Designing a nanobody against sugar phosphate isomerase

The target is a sugar phosphate isomerase from Actinomycetes, possibly a single domain of it: MLRTLHRLDIGSAALPLVEDALRTNDTRLVAAAVGPYAAAHLDAHQWRHAVLKCLFTGVPVDCVDALARRALGDLELARMLGDFAAERTAAGRDVPADLAYVLSCTAPATTVPSQES

The starting nanobody, numbered sequentially and not by an antibody scheme: QVQLQESGGGLVQSGGSLRLSCAASRNISSINLMGWYRQAPGNQRELVASILYETVPWYVDSVKGRFTISRDIAENTVYLQMNSLNPEDTAVYYCKGIRLPRGGILSYWGKGTQVTVSS

Folding the sequences together gives this model.
């Protein structure tokens, strides 16, 4: 079961199962795939797309294990979330409420200005 | 660059209501996401509500149905309507804004406003 993979001492060996689940539109498989094993083993690129997959399919982001921790300071995730929201707004589509939460998680706790150039 | 100032805090009895305001020193249309956080003594600051643009709110479960976040770009203001308050809502409430310029994230914090709910 995808939700319990993190309890097995198998390192990255189960990544193909997680990746296969994330290719589906089956919300139960997607929800199971973003659990603790994914939080520990997906690289940043794969993980960002898994988060976006949840937003696209309607899987609650509280299914994403360690979401706040992995999102913190992730500039690329923030950009992808902004682009997703802008695209849906321009198309007249709803923006998921969970997007607002994940975007909130990307900002550092300290207010250090980013370089604009 | 953007200065945020909270107001509307105070002392209120359990079951009461308060409306917090967060006034920005500049036009907030360039700020993609506004949020309210709170911090009780001895606790870490927690996200209470956020709103993307004017239309996409999010709330922590403990305040759903009781709090409403809203944003008025013309008034450069973000609001938090707080109803059915209980003593567990006692905290300093902070406004936060997030702007996504090209290649970065800029965040802005207000100085906070105290909310105290008596039993």

All structures and binding effects here come from computation, and none has been measured.

Q: How does V56T/I98L, with mutations in the nanobody's CDR2 and CDR3 loops, compare with the starting design?

A: It scores above the start and becomes the parent sequence. Threonine keeps valine's branched shape and its contact with target V95 while adding a hydroxyl. L98 only grazes target L103 and A107, whereas I98 rests against A107, and framework Y37 gains a contact with target A109. These small shifts do not show which mutation helps.

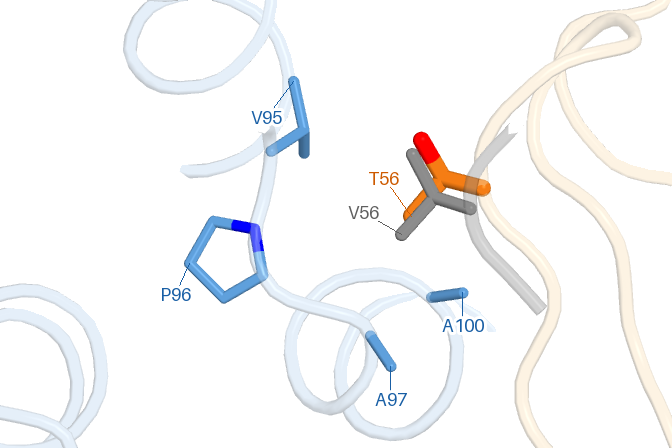
V56T beside target V95, P96, A97 and A100, with the old side chain gray, the new one orange and the target's residues blue. Dashes in these pictures mark polar contacts in a single prediction; the text follows the consensus of the predictions, so the two can differ.

Q: What happens with L33F/L106F, which puts phenylalanines in CDR1 and CDR3?

A: The mutant scores far below the parent sequence, and the model cannot place it reliably on the target. Binder L33 nestles against target A100, L103 and S104, where a rigid ring may not fit. Binder L106 only brushes target E116, so position 33 is the likelier cause.

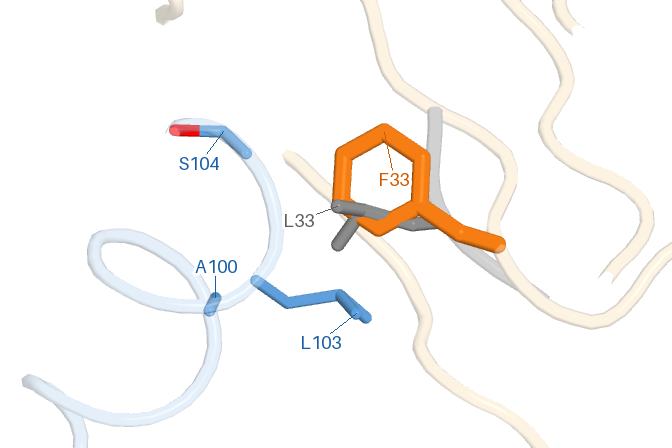
L33F with target A100, L103 and S104.

Q: How does the CDR2 pair T56V/W58Y fare?

A: By the model, it is far less likely to bind. The restored valine meets target V95, as threonine does. Binder W58 spans target A97 and Y101, but the smaller tyrosine reaches only Y101. A new hydrogen bond from framework R45 to target T111 evidently does not compensate.

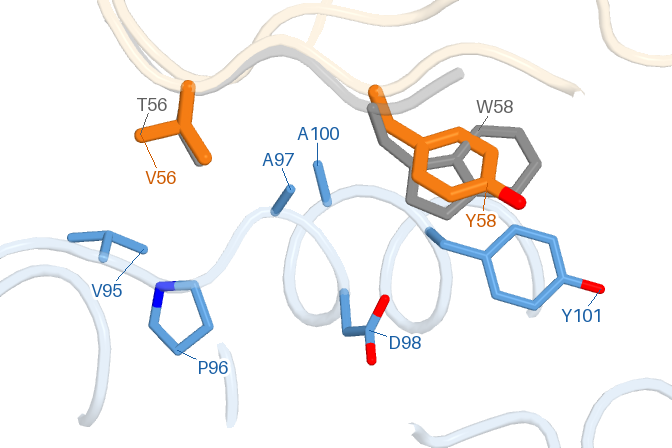
T56V/W58Y with target V95, A97 and Y101.

Q: What does L33Y/S50N do in CDR1 and CDR2?

A: It scores far below the parent sequence, with no dependable bound structure. Binder L33 and S50 both face target A100 and S104, the serine only lightly. Enlarging both may crowd that helix, although their effects cannot be separated here.

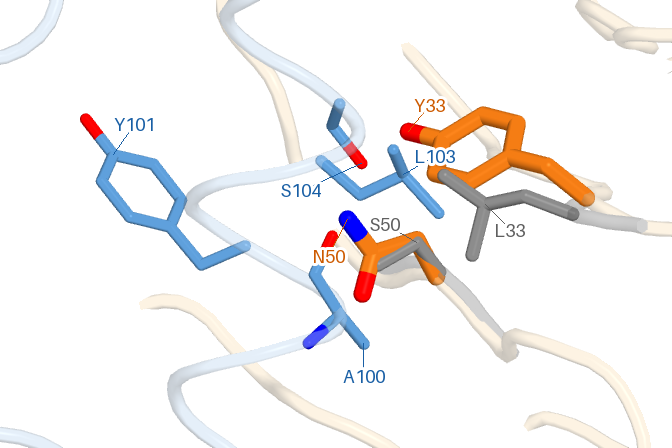
L33Y/S50N laid onto the parent's pose, with target A100, Y101, L103 and S104.

Q: What about L33F/G103P, pairing CDR1 phenylalanine with a CDR3 proline?

A: This mutant is far less likely to bind, by the model, and its placement is uncertain. Binder G103 skims target L75, and proline would restrict the loop there. The mutant also shares the loss of L33 with both earlier mutants that cannot be placed.

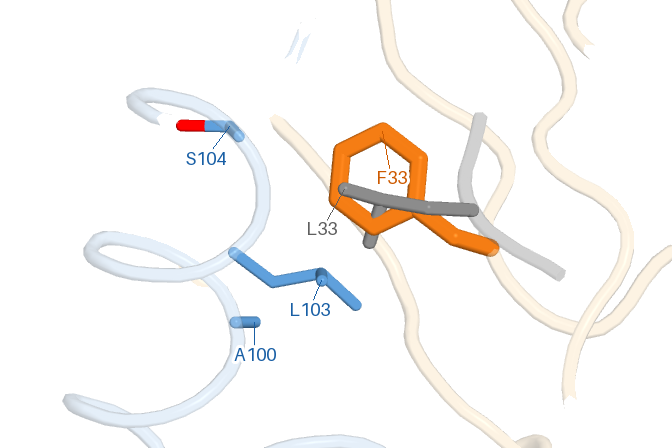
L33F beside target A100, L103 and S104.

Q: What does W58Y do alone?

A: It scores below the parent sequence. Tyrosine again stays against target Y101 and loses A97, suggesting that tryptophan's broader double ring covers this surface better. The drop is smaller than for T56V/W58Y, which favors threonine over valine at binder position 56, at least alongside Y58.

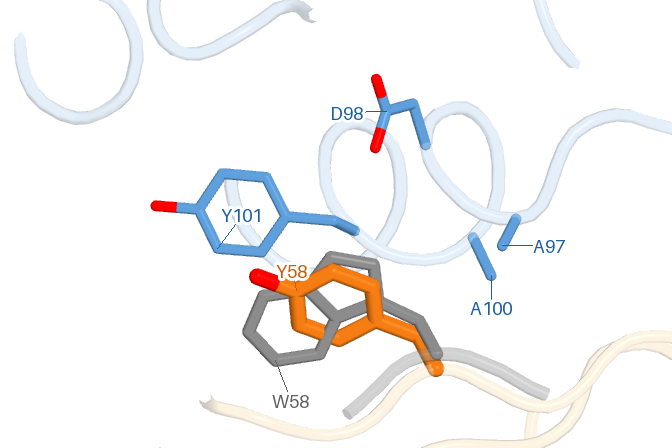
W58Y with target A97, D98, A100 and Y101.

Q: How does L33F/I105L, in CDR1 and CDR3, compare with the parent sequence?

A: It scores far below, and no convincing complex emerges. Binder I105 lies against target L75, A78 and T106, and leucine's different branching could disturb that fit. However, L33F has now fared badly with three different partners. The ring is the probable problem, though it is not tested alone.

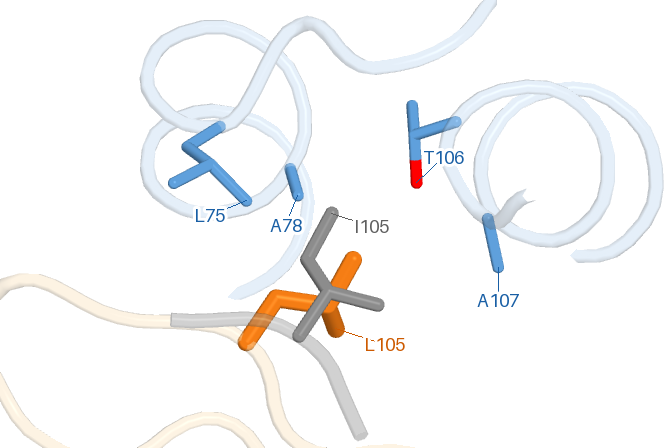
I105L with target L75, A78, T106 and A107.

Q: What follows from L98W/I105E in CDR3?

A: The model rates it less likely to bind. W98 makes fuller contact than leucine, reaching target S104 and A107. E105, though, leaves the patch of target L75, A78 and T106 and merely grazes target P108. The nanobody shifts, and its Y37 loses target A109. A charged side chain probably suits that largely nonpolar patch poorly, but the bulky tryptophan could also drive the shift.

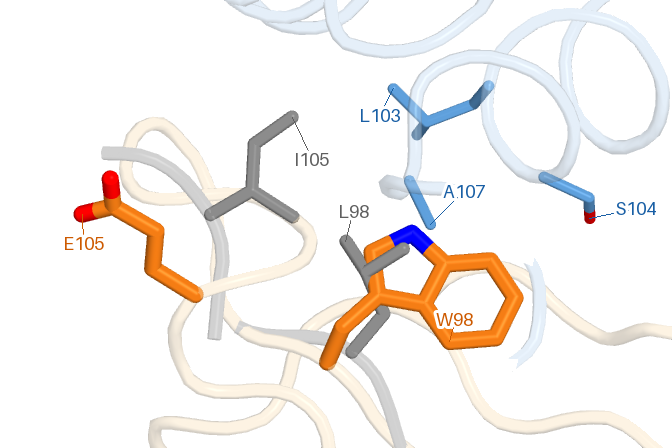
L98W/I105E with target L103, S104 and A107, the old binder laid onto the new pose.

Q: Where does the CDR3 mutant K96W/L106Y land?

A: It scores below the parent sequence. Binder K96 donates a hydrogen bond to the backbone of target P108, which tryptophan trades for contact with target S104. Y106 has no lasting contact where leucine brushes target E116, and binder Y37 loses target A109. The missing hydrogen bond is a plausible cost, but neither mutation is isolated.

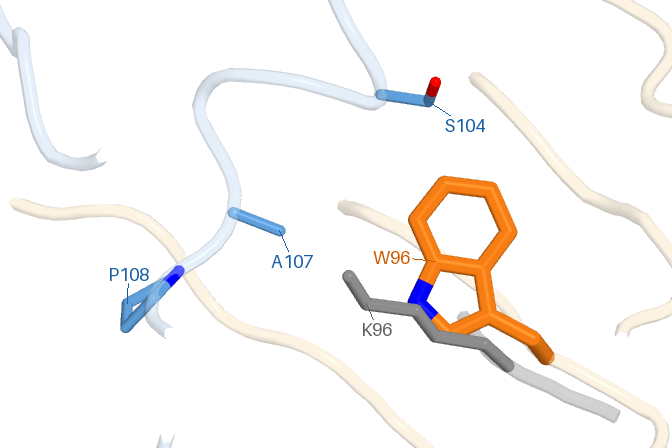
K96W with target S104, A107 and P108.

Q: What is the effect of W58Y/L100I, in CDR2 and CDR3?

A: Binding is far less likely, by the model. Binder L100 touches target A78 and L103, while isoleucine, branching nearer the backbone, keeps only L103. The fall exceeds that of W58Y alone, so L100I appears to add a cost. Y58 retains both target A97 and Y101 here, so losing A97 may not be tyrosine's whole drawback.

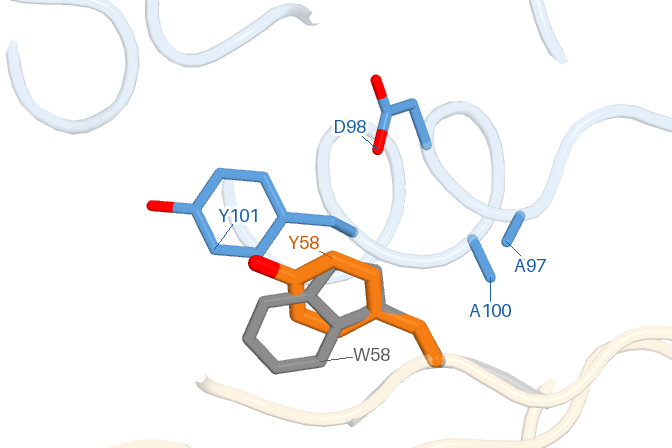
W58Y beside target A97, D98, A100 and Y101.

Q: How does the single CDR2 mutation T56I fare?

A: It scores below the parent sequence. Both side chains lean on target V95, so the contacts do not explain the difference. Since valine also appears less suitable, this position may prefer a small polar group to a purely hydrophobic one.

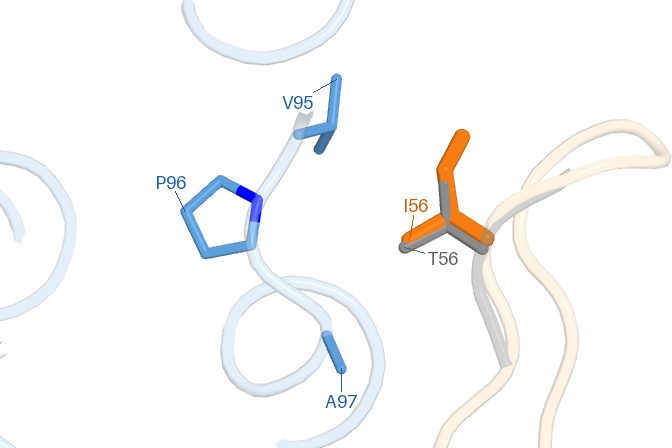
T56I with target V95, P96 and A97.

Q: What does P101G/S107T do in CDR3?

A: It is more likely to bind, by the model, and both mutations join the parent sequence. Binder position 101 has no persistent target contact before or after, and T107 touches target A107 as lightly as serine does. Glycine might let the loop relax, but the contacts offer no explanation and credit neither mutation.

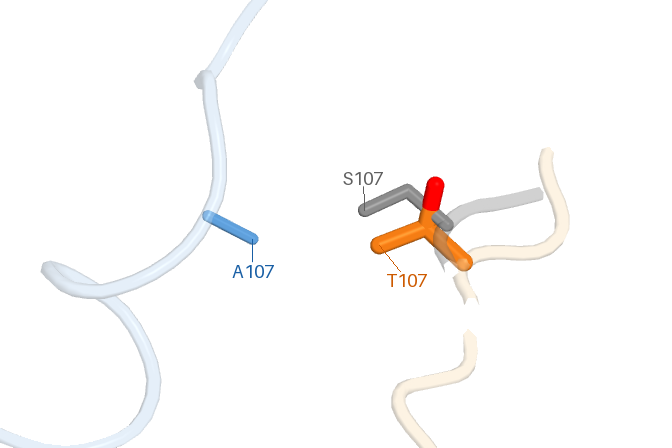
S107T with target A107.

Q: What happens when G104P is made in the same loop?

A: The mutant scores below the parent sequence. A faint contact with target L75 gives way to one with target R79, and the backbones of binder G101 and G103 form hydrogen bonds to that arginine. Binder I105 also meets R79 but leaves target A78 and T106. Proline seems to reshape the loop, and the new bonds apparently do not repay displacing I105.

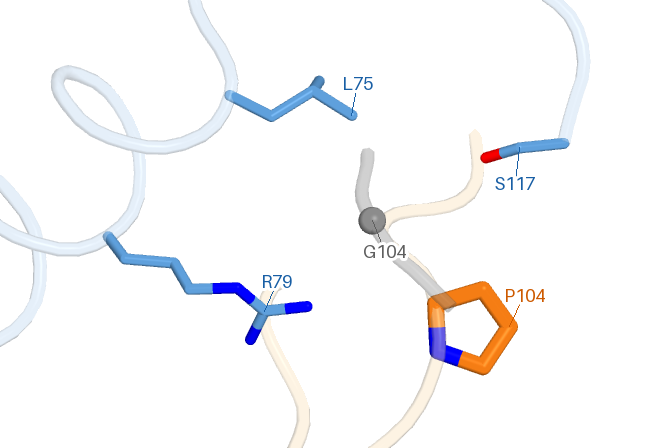
G104P with target L75, R79 and S117.

Q: How does L52Y in CDR2 compare?

A: It scores above the parent sequence and is carried forward. Leucine makes only glancing contact with target A85, V95, L99, A100 and L103, whereas tyrosine settles against A85, L99 and L103. Its longer aromatic side chain probably fills space that leucine leaves open. Nearby, binder T55 now meets target V95, and T56 moves from V95 to target A97.

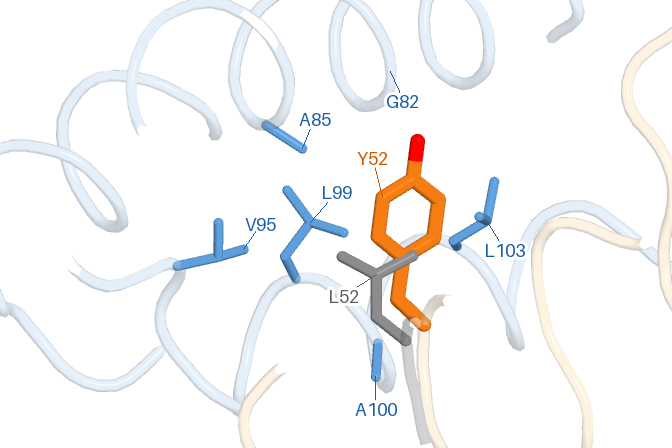
L52Y with target A85, V95, L99, A100 and L103.

Q: What does S50D do in CDR2?

A: By the model, it makes binding far less likely and leaves the complex uncertain. In the current parent sequence, S50 sits against target A100 and hydrogen bonds to target S104. Aspartate is larger and charged, and probably hard to accommodate so close to the helix.

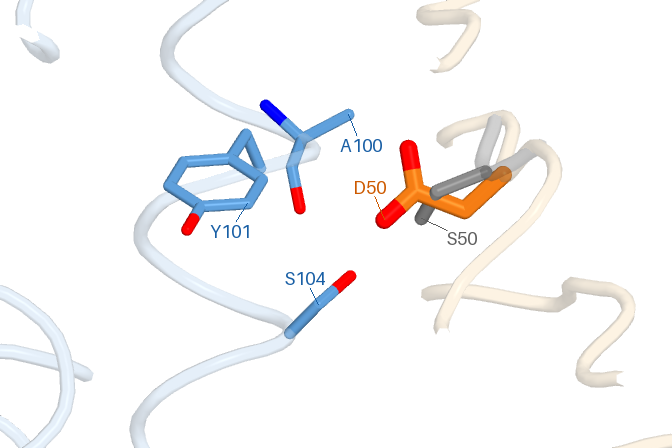
S50D laid onto the parent's pose, with target A100, Y101 and S104.

Q: And S50K/W58F, also in CDR2?

A: This pair scores far below the parent sequence, again without a reliable placement. Lysine puts a long, charged chain at serine's site, and phenylalanine shrinks the ring covering target A97 and Y101. Either could hurt, since both positions have proved sensitive to single mutations.

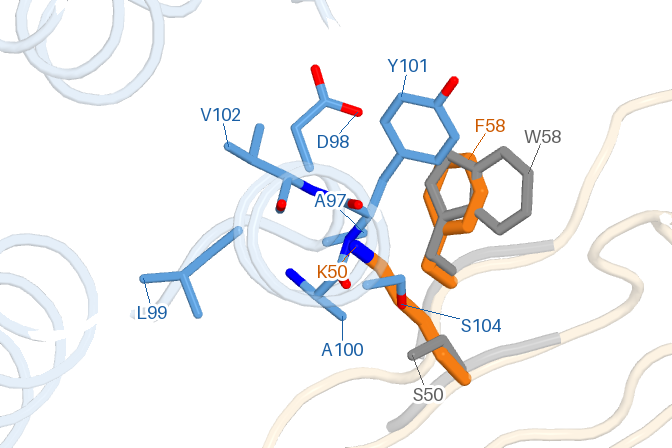
S50K/W58F laid onto the parent's pose, with target A97, A100, Y101 and S104.

Q: How does S50W fare at that CDR2 site?

A: It scores far below the parent sequence. Tryptophan contacts target S104 and still hydrogen bonds to it, but loses target A100. Neutrality and a hydrogen bond are therefore not enough. Every replacement tried for S50 is larger, making limited room the simplest inference.

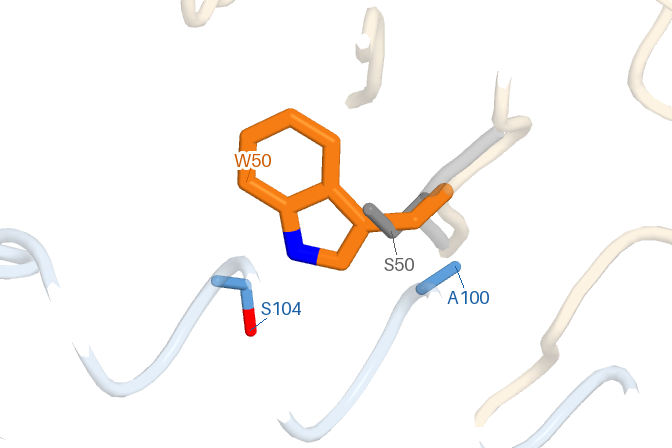
S50W with target A100 and S104.

Q: What is the effect of Y52S in CDR2?

A: The model finds it far less likely to bind and settles on no clear binding position. Serine is presumably too short to reach target A85, L99 and L103 as tyrosine does. Together with the leucine comparison, this suggests that the ring's reach matters and a hydroxyl alone cannot replace it.

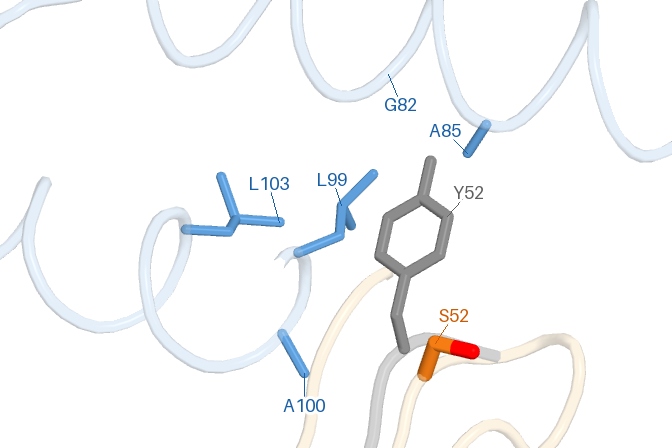
Y52S laid onto the parent's pose, with target A85, L99 and L103.

Q: What comes of T55Y/L98F, adding rings to CDR2 and CDR3?

A: It scores about level with the parent sequence, which stays unchanged. Y55 keeps target V95, adds target A85 and hydrogen bonds to target T89. F98 keeps target L103 and adds A107. Binder Y52 and L100 gain target G82 and R79 respectively, and T56 hydrogen bonds to the backbone of target V95, while binder I105 loses target A78. The added contacts bring no predicted gain, for reasons that remain unclear.

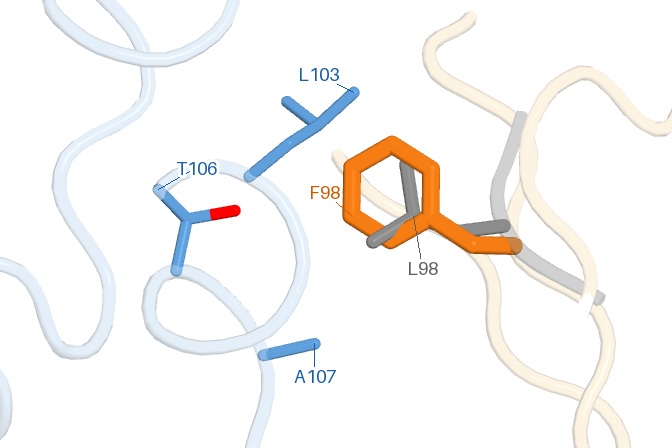
L98F with target L103, T106 and A107.

The best design carries L52Y/V56T/I98L/P101G/S107T, scores far above the start and has a confidently predicted interface: QVQLQESGGGLVQSGGSLRLSCAASRNISSINLMGWYRQAPGNQRELVASIYYETTPWYVDSVKGRFTISRDIAENTVYLQMNSLNPEDTAVYYCKGLRLGRGGILTYWGKGTQVTVSS

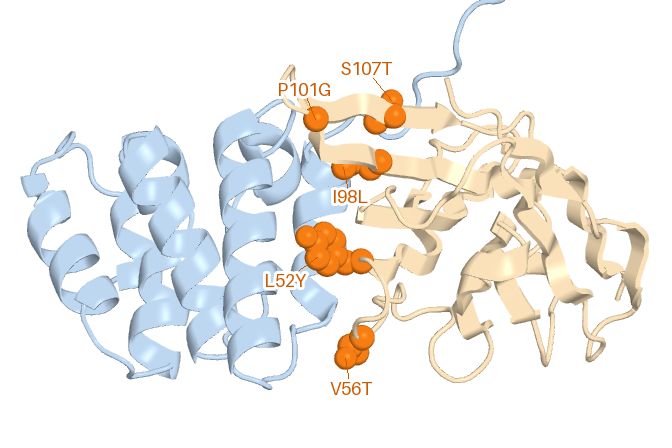
The final complex, with the target pale blue, the binder pale orange and side chains that differ from the start as orange spheres.

The predictions favor a largely hydrophobic surface fitted closely to the target helix around A97 to S104. On the binder, that means leucine at 33 against target A100, L103 and S104, and a small serine at 50 bonding to S104. Large rings belong at 52, where tyrosine reaches target A85, L99 and L103, and at 58, where tryptophan spans target A97 and Y101. Threonine is preferred at 56.

In CDR3, the predictions favor keeping nonpolar L100 against target A78 and I105 against target L75, A78 and T106, with K96 bonding to the backbone of target P108. Binder T55 and L98 meet target V95 and L103 respectively and tolerate the joint change to tyrosine and phenylalanine. Framework Y37, L47 and W109 complete the interface with hydrophobic contacts.

The changes to avoid, by the model, are larger residues at binder position 50, smaller ones at 52 or 58, isoleucine at 56 and proline at 104. Paired mutations also cast doubt on rings at 33, tryptophan at 96, isoleucine at 100 and glutamate at 105.